# Designing a minibinder for a DUF559 domain-containing protein

The target was a DUF559 domain-containing protein from the Parcubacteria group.

Target sequence: MDSKFLYNHKSLRDRRRDLRNNQTSAEKLLWKYISHDKILGLRFLRQYSVGPYVLDFYCSKIRLGIEVDGEIHNKEERKVYDQDRDKYLRNLDVDTIRFWNDDVLNDIKSVLDKLQNKIKSLNEK

Starting binder sequence: DEEEEEEYKLAKEAIEAFENDDDEKFKKLMKKFAKMQGFKDPSIFDEGIELFAKGEHDSDDVDLFKSLFEYMEQLRIELEKEEKKKKKQ

A model of the two together, with the target as the first chain:
């Protein structure tokens, strides 16, 4: 029996509880449009963990993560964090797409169009 | 390592069932995988599996399923990497 699962579960429970309490309006709005297989018949999960990183949404069938980002207060720290995260996810064949909160809240149609285009490009690989 | 190979195979089959919207097969395989991880009463998963698949509620019970699903997906990714190594030999 591999105890790695039980260790990972305990370490993630409190973080997920915190994420549930701090979910943004943008995340809630996007979920309304992608939940229940609404986007190209794909099942997305919320608050999905890949190693040390938590993706806002994830579809395992195409290994696509979605992140909805808030304000950028320190662009240099954000750039390093994104580089490390992208490298980690790429090693696991997980791709990501990122949207700004304001784009989700103010231009959801454009966000959904970009998401559909990304999904189509992954299926053509 | 026969136990490890069965673990990888079961994880792969469960994730594929989830992806194909085969919720009855996913539920059965998820319970079998949970027994392998040491859970004695997998019937506690019936309601939680449905909520997890739809993403409608987040709770401590659903967190267990997220962690279990994440672990199964990690095993499937590892299996695929091993299969790619065999093809390149």
């Amino acid at each position: 029996m591999d105890s790695k699962f039980l260790y990972n579960h305990k370490s993630l429970r409190d973080r997920r509880r915190d994420l549930r309490n701090n979910q943004t309006s943008a995340e809630k709005l996007l979920w309304k449009y992608i939940s229940h297989d609404k986007i190209l018949g794909l099942r997305f999960l919320r608050q999905y963990s890949v190693g040390p990183y938590v993706l806002d949404f994830y579809c395992s069938k195409i290994r696509l993560g979605i992140e909805v980002d808030g304000e950028i207060h320190n662009k240099e720290e954000r750039k390093v964090y994104d580089q490390d995260r992208d490298k980690y996810l790429r090693n696991l064949d997980v791709d990501t797409i990122r949207f700004w909160n304001d784009d989700v809240l103010n231009d959801i149609k454009s966000v959904l169009d970009k998401l559909q285009n990304k999904i189509k490009s992954l299926n053509e690989k | 390592d026969e136990e490890e190979e069965e673990e990888y195979k079961l994880a792969k089959e469960a994730i594929e069932a989830f992806e194909n919207d085969d919720d009855e097969k996913f539920k059965k395989l998820m319970k079998k995988f949970a027994k392998m991880q040491g859970f004695k009463d997998p019937s506690i998963f019936d309601e939680g599996i449905e909520l997890f698949a739809k993403g409608e509620h987040d709770s401590d019970d659903v967190d267990l399923f997220k962690s279990l699903f994440e672990y199964m997906e990690q095993l499937r990714i590892e299996l695929e990497k091993e299969e790619k190594k065999k093809k390149k030999q």

The structures and effects described here came from a structural model, so they are plausible predictions that have not been checked by experiment.

Round 1. E73M, in the binder's fourth helix, brought a large predicted loss of affinity. The glutamate had formed a hydrogen bond with target Y58 and a salt bridge with target R63. Methionine lay against the target's Y48, Y58 and S60, but it has no charge and is a poor hydrogen-bond partner. The added packing apparently could not replace the polar contacts, and the starting design remained the parent sequence.

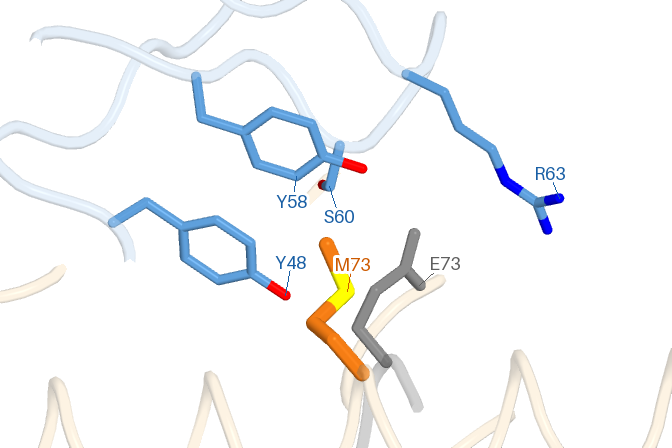
E73M, with the old side chain in gray, the new one in orange and target residues Y48, Y58, S60 and R63 in blue. In every panel, a dashed line is a polar contact in that particular model; the text counts only contacts that most of the models share.

Round 2. With A53H, in the third helix, predicted affinity was lower. Alanine and histidine both only grazed target R43, so the larger side chain added no useful contact. Binder F18 also lost its packing against target L45, which may mean that the ring disturbed the fit nearby. The alanine stayed.

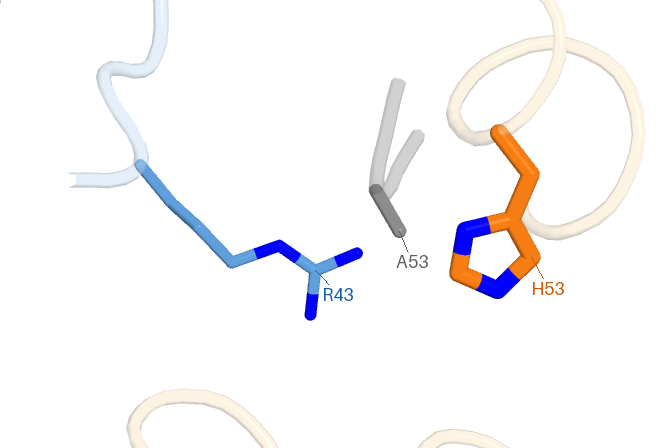
A53H near target R43, with the old binder superimposed on the new pose.

Round 3. S67P, in the fourth helix, made predicted affinity much lower. The serine had rested against target F5 and H9 and made hydrogen bonds to target H9 and R16. With proline, the model could not place the binder reliably. Proline lacks both the hydroxyl and the backbone NH that a helix needs, so it probably cost polar contacts and distorted the helix as well. It was dropped.

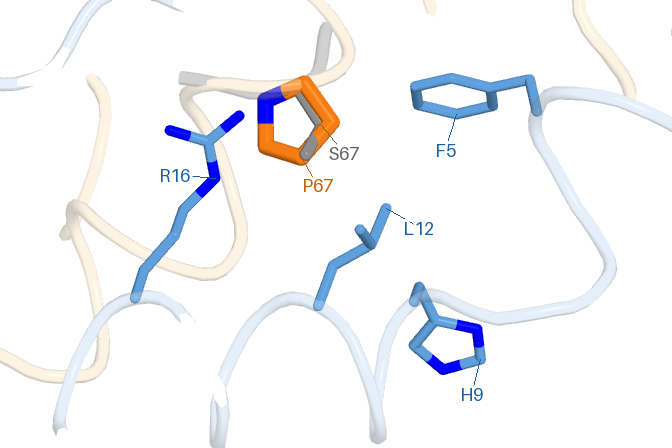
S67P with target F5, H9, L12 and R16.

Round 4. L64V left predicted affinity about the same. Near the start of the fourth helix, the leucine had touched target F5 and H9, while the shorter valine reached only H9. That contact with F5 seemed dispensable, perhaps because other binder residues also covered the ring. The parent sequence kept its leucine.

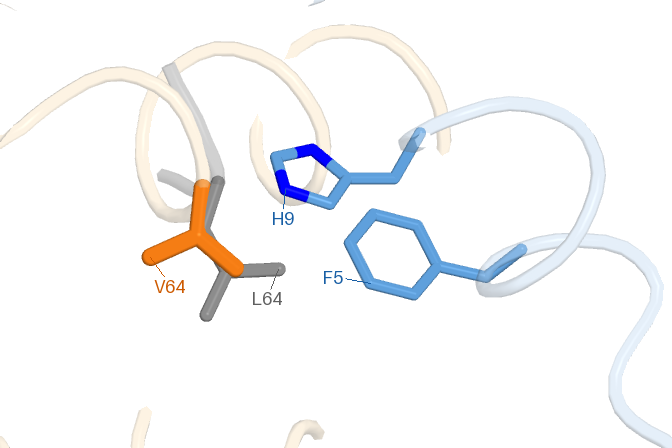
L64V beside target F5 and H9.

Round 5. E19D, in the first helix, gave a predicted gain. Like the glutamate before it, aspartate hydrogen-bonded to target S60 and the backbone of target K61, and it packed against K61. Elsewhere, binder D58 picked up a salt bridge with target R20. A shorter acid may hold the same bonds with less flexibility to give up, although the largely unchanged contacts did not establish the cause. E19D became part of the parent sequence.

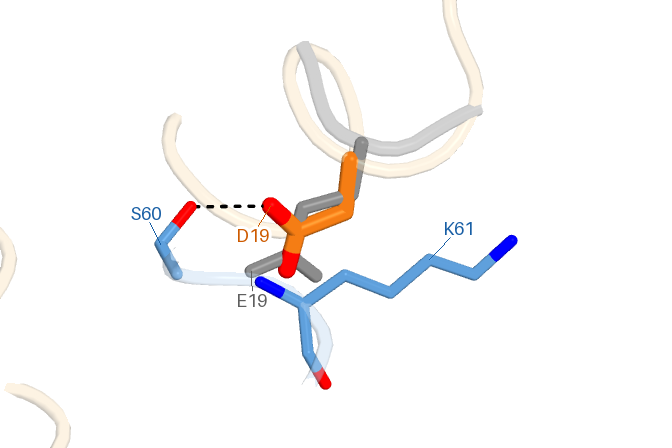
E19D beside target S60 and K61.

Round 6. R76V, in the fourth helix, produced a predicted loss. The arginine had donated a hydrogen bond to the backbone of target S60, despite lying near the like charge of target R63. Valine removed that possible repulsion, but it could not make the bond and only brushed R63. Binder F69 also lost contact with S60. A long hydrogen-bond donor appeared to be worth its awkward charge, and the arginine was retained.

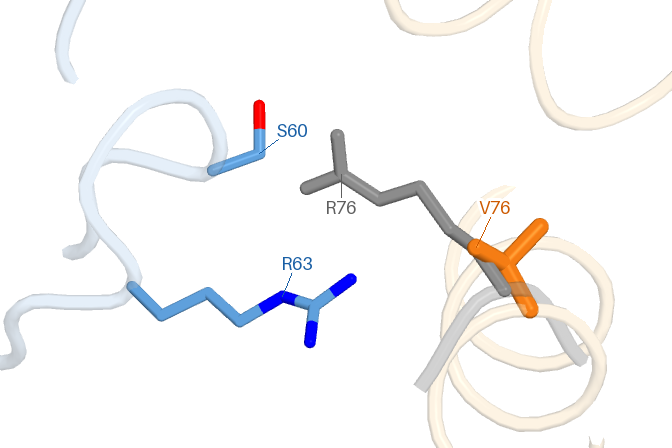
R76V with target S60 and R63.

Round 7. Predicted affinity was lower with E70Q. The glutamate, in the middle of the fourth helix, had formed a salt bridge with target R16, packed against target Y48 and S49, and hydrogen-bonded to the S49 backbone. Glutamine has nearly the same shape and preserved everything except the salt bridge. This was a fairly clean sign that the negative charge mattered, and the mutation was not kept.

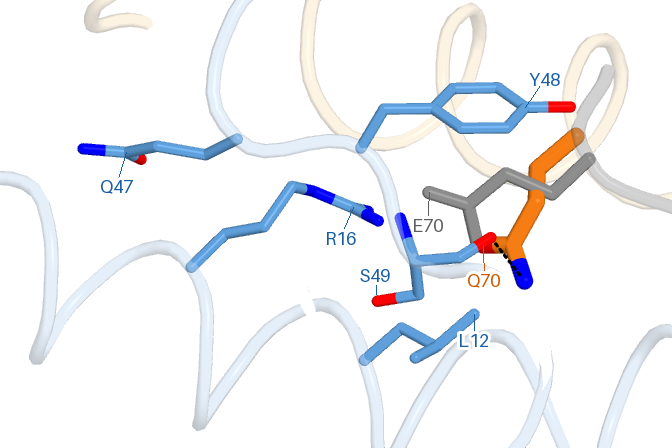
E70Q among target L12, R16, Q47, Y48 and S49.

Round 8. L68I made no appreciable difference to predicted affinity. In the parent sequence at this stage, this fourth-helix leucine sat against target L6, and isoleucine did likewise. The two hydrophobic side chains are the same size, and the contact seemed indifferent to where they branched. The leucine stayed.

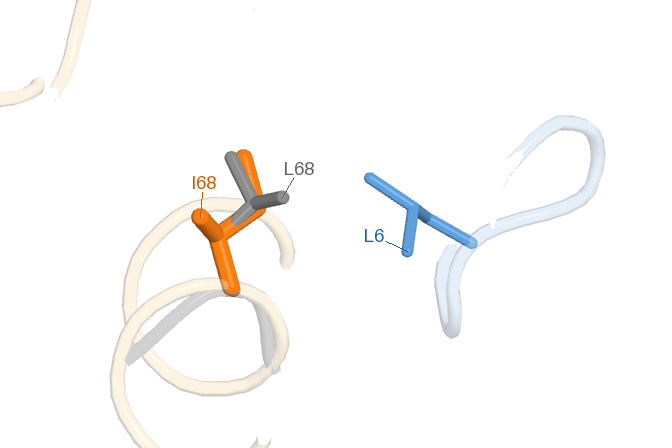
L68I next to target L6.

Round 9. A large predicted loss followed D23K, in the second helix. The aspartate had formed a salt bridge with target R43, whereas lysine found no lasting partner on the target. Binder F18 also came away from target L45. Reversing the charge probably turned an attraction to R43 into a repulsion and loosened the neighboring packing. The mutation was discarded.

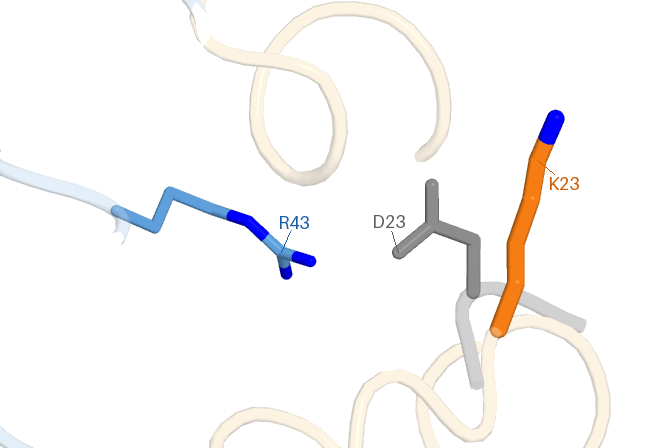
D23K with target R43.

Round 10. E70G left predicted affinity far lower. Glycine gave up the salt bridge to target R16 and the hydrogen bond to the target S49 backbone, and it scarcely reached target Y48. Binder D63 paired with R16 instead, amid other shifts across the interface, but this evidently did not compensate. Glycine also tends to destabilize helices, which may have added to the cost of losing the side chain. The parent sequence was unchanged.

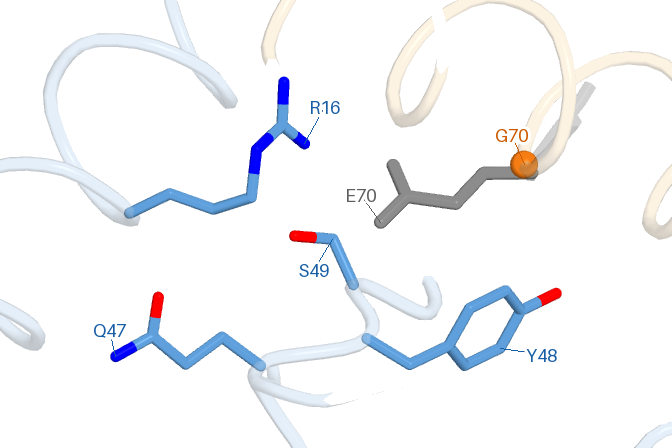
E70G with target R16, Q47, Y48 and S49.

Round 11. For I15Y, in the first helix, the model returned a large predicted loss. The isoleucine had made only glancing contact with target S60, and the tyrosine variant had no dependable binding pose. So faint a contact did not explain the result. The bulkier ring may have crowded the interface or the binder's own core, and it was not carried forward.

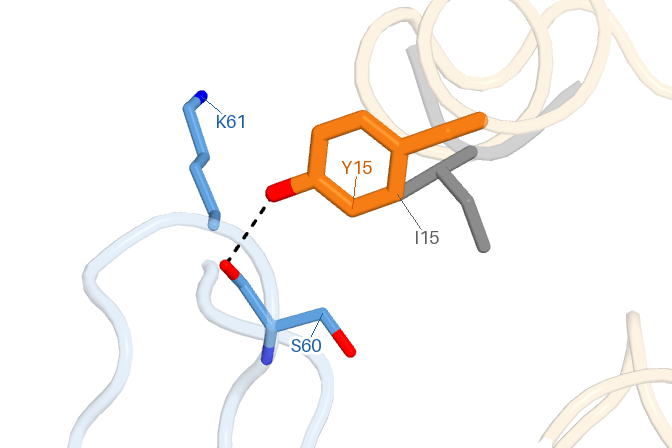
I15Y near target S60 and K61.

Round 12. E70L lowered predicted affinity sharply. The model could not settle on a bound arrangement, so there were no trustworthy new contacts to compare. Leucine cannot reproduce the glutamate's bonds to target R16 and the target S49 backbone, and its branched, nonpolar bulk may have fitted badly among those polar groups. The glutamate remained.

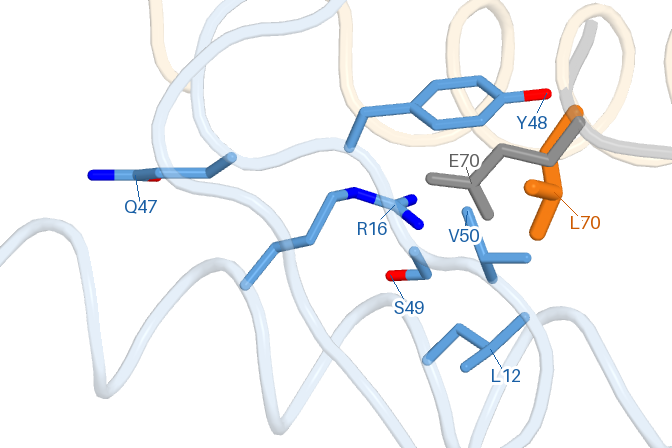
E70L among target L12, R16, Q47, Y48, S49 and V50.

Round 13. F69M, in the fourth helix, led to a large predicted loss. The phenylalanine ring had packed against target L45, Y48 and S60. Methionine lost that packing and made only a hydrogen bond from its own backbone to Y48, while binder F18 also slipped off L45. A flexible chain seemed a poor substitute for a flat ring on this patch, and the mutation was dropped.

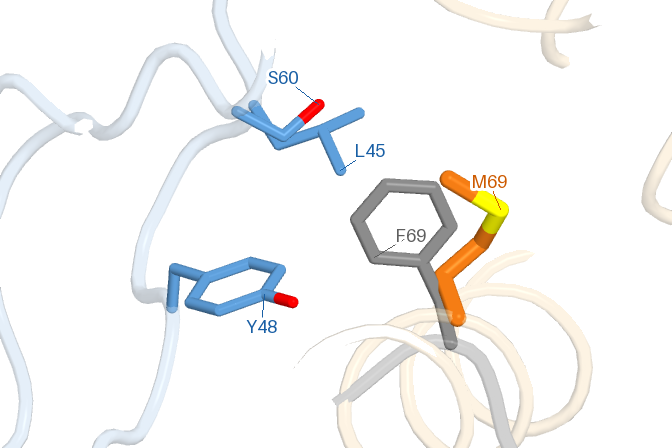
F69M with target L45, Y48 and S60.

Round 14. Predicted affinity was essentially unchanged by I77F. Toward the end of the fourth helix, the isoleucine had lain against target R63 and L92, and phenylalanine extended that contact to target V94. Meanwhile, binder E73 lost its salt bridge with R63, and binder R76 lost its hydrogen bond to the target S60 backbone. Extra packing and lost polar contacts may have cancelled out. The parent sequence kept its isoleucine.

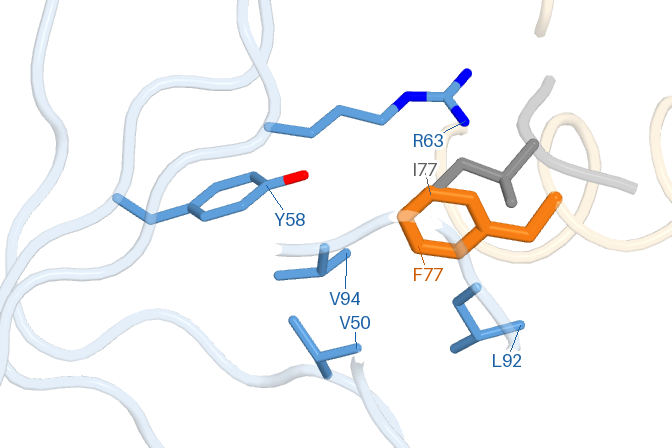
I77F among target V50, Y58, R63, L92 and V94.

Round 15. R76E resulted in lower predicted affinity. The glutamate turned the like-charge pairing with target R63 into a salt bridge, but it could not donate arginine's hydrogen bond to the target S60 backbone. Valine had lost the same bond, which suggested that it was useful, although its loss in round 14 had been tolerated. More distant changes, including the loss of binder D58's salt bridge with target R20, may also have contributed. The arginine stayed.

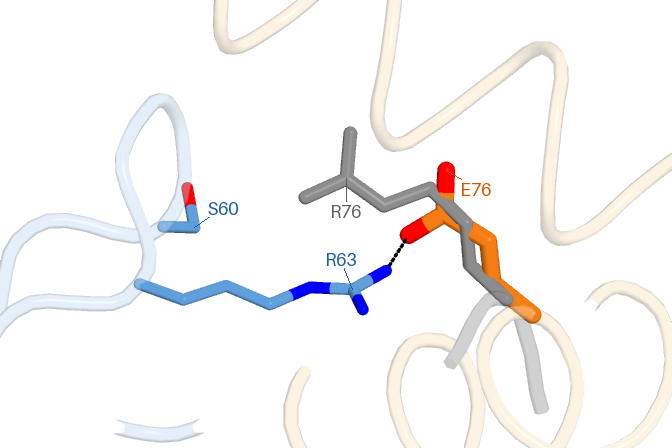
R76E with target S60 and R63.

Round 16. E70A came with a predicted loss. Alanine still packed against target Y48 but made none of the glutamate's bonds to target R16 or S49. As in the glycine variant, binder D63 paired with R16 without making up the difference. Alanine's milder penalty may reflect a small side chain that supports the helix, unlike glycine, and avoids leucine's bulk. It was not adopted.

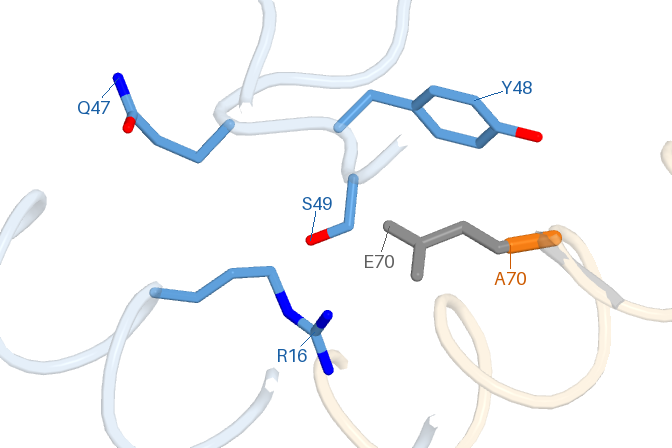
E70A with target R16, Q47, Y48 and S49.

Round 17. With F69H, predicted affinity was higher. Histidine kept phenylalanine's packing against target L45 and Y48, though not S60, and hydrogen-bonded to Y48 through both its side chain and its backbone. Nearby, binder F52 gained contact with target R43 and binder K66 with target L45. Methionine had made the backbone bond too, so the likelier advantage was a ring that could both pack and form a hydrogen bond. F69H joined E19D in the parent sequence.

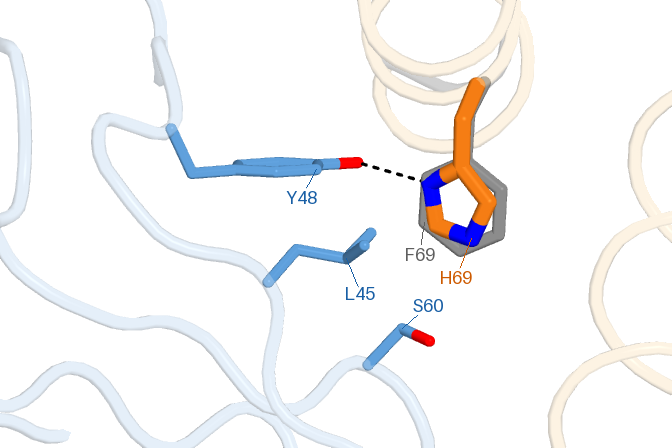
F69H with target L45, Y48 and S60.

Round 18. E73M, now made in the parent sequence carrying E19D+F69H, caused a large predicted loss. Here the glutamate had packed against and hydrogen-bonded to target Y58, with no salt bridge to target R63. Methionine only skimmed target Y48 and Y58, and binder R76 and I77 lost their respective contacts with target S60 and R63. The hydrogen bond to Y58 disappeared in both this round and round 1, making it a likelier explanation than the salt bridge. The glutamate was retained.

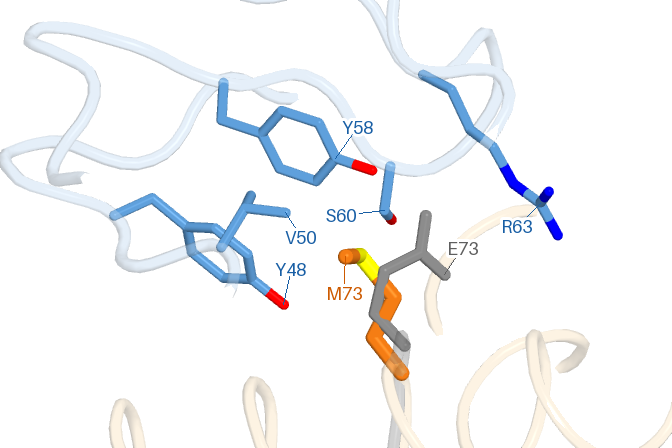
E73M among target Y48, V50, Y58, S60 and R63.

Round 19. Q74T had no clear effect on predicted affinity. Although the position lay in the fourth helix, neither glutamine nor threonine made persistent contact with the target, so the swap probably had little to disturb. The parent sequence was left as it was.

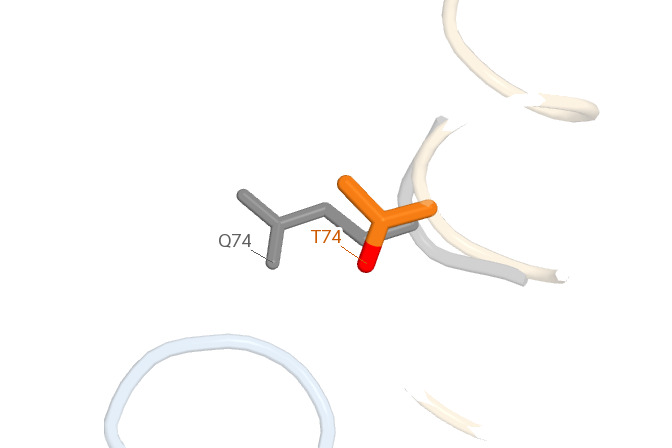
Q74T, with no target residue close enough to be drawn.

The best design overall was E19D+F69H. Its predicted affinity was much higher than that of the starting binder, and its interface was modelled with confidence.

Final binder sequence: DEEEEEEYKLAKEAIEAFDNDDDEKFKKLMKKFAKMQGFKDPSIFDEGIELFAKGEHDSDDVDLFKSLHEYMEQLRIELEKEEKKKKKQ

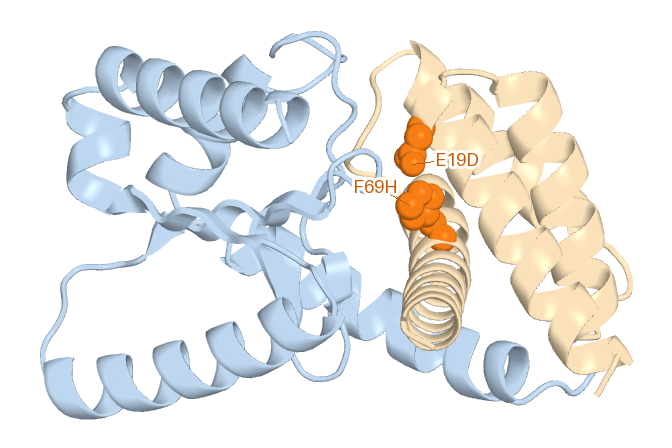
The whole final complex, with the target in pale blue, the binder in pale orange and the side chains that differ from the start as orange spheres.

The predictions favored a binder that met this arginine-rich surface with well-placed acids and hydrogen bonds, mostly from its fourth helix. At binder position 70, glutamate did better than every replacement tried, reaching both target R16 and the target S49 backbone. Position 73 favored glutamate for target Y58, and position 69 favored a polar ring, histidine, against target L45 and Y48. Binder S67 supplied a small hydrogen-bonding side chain beside target F5 and R16, while binder R76 reached the target S60 backbone.

Outside that helix, the predictions favored aspartate at binder position 19, facing target S60 and K61, and at position 23, facing target R43. Binder F18 and F52 packed against target R43 and L45, and binder D60 and D63 paired with target R20, though none of these was tested by mutation. Binder positions 64, 68 and 77 tolerated the hydrophobic alternatives tried, and position 74 accepted threonine, all without a predicted gain.

The changes to avoid, according to the model, were nonpolar replacements for the acids at binder positions 70 and 73, a positive charge at 23, loss of the ring at 69, proline or glycine in the main binding helix, and bulky rings at 15 and 53. Even a new salt bridge, as in R76E, did not raise predicted affinity when other contacts were lost along with the old side chain.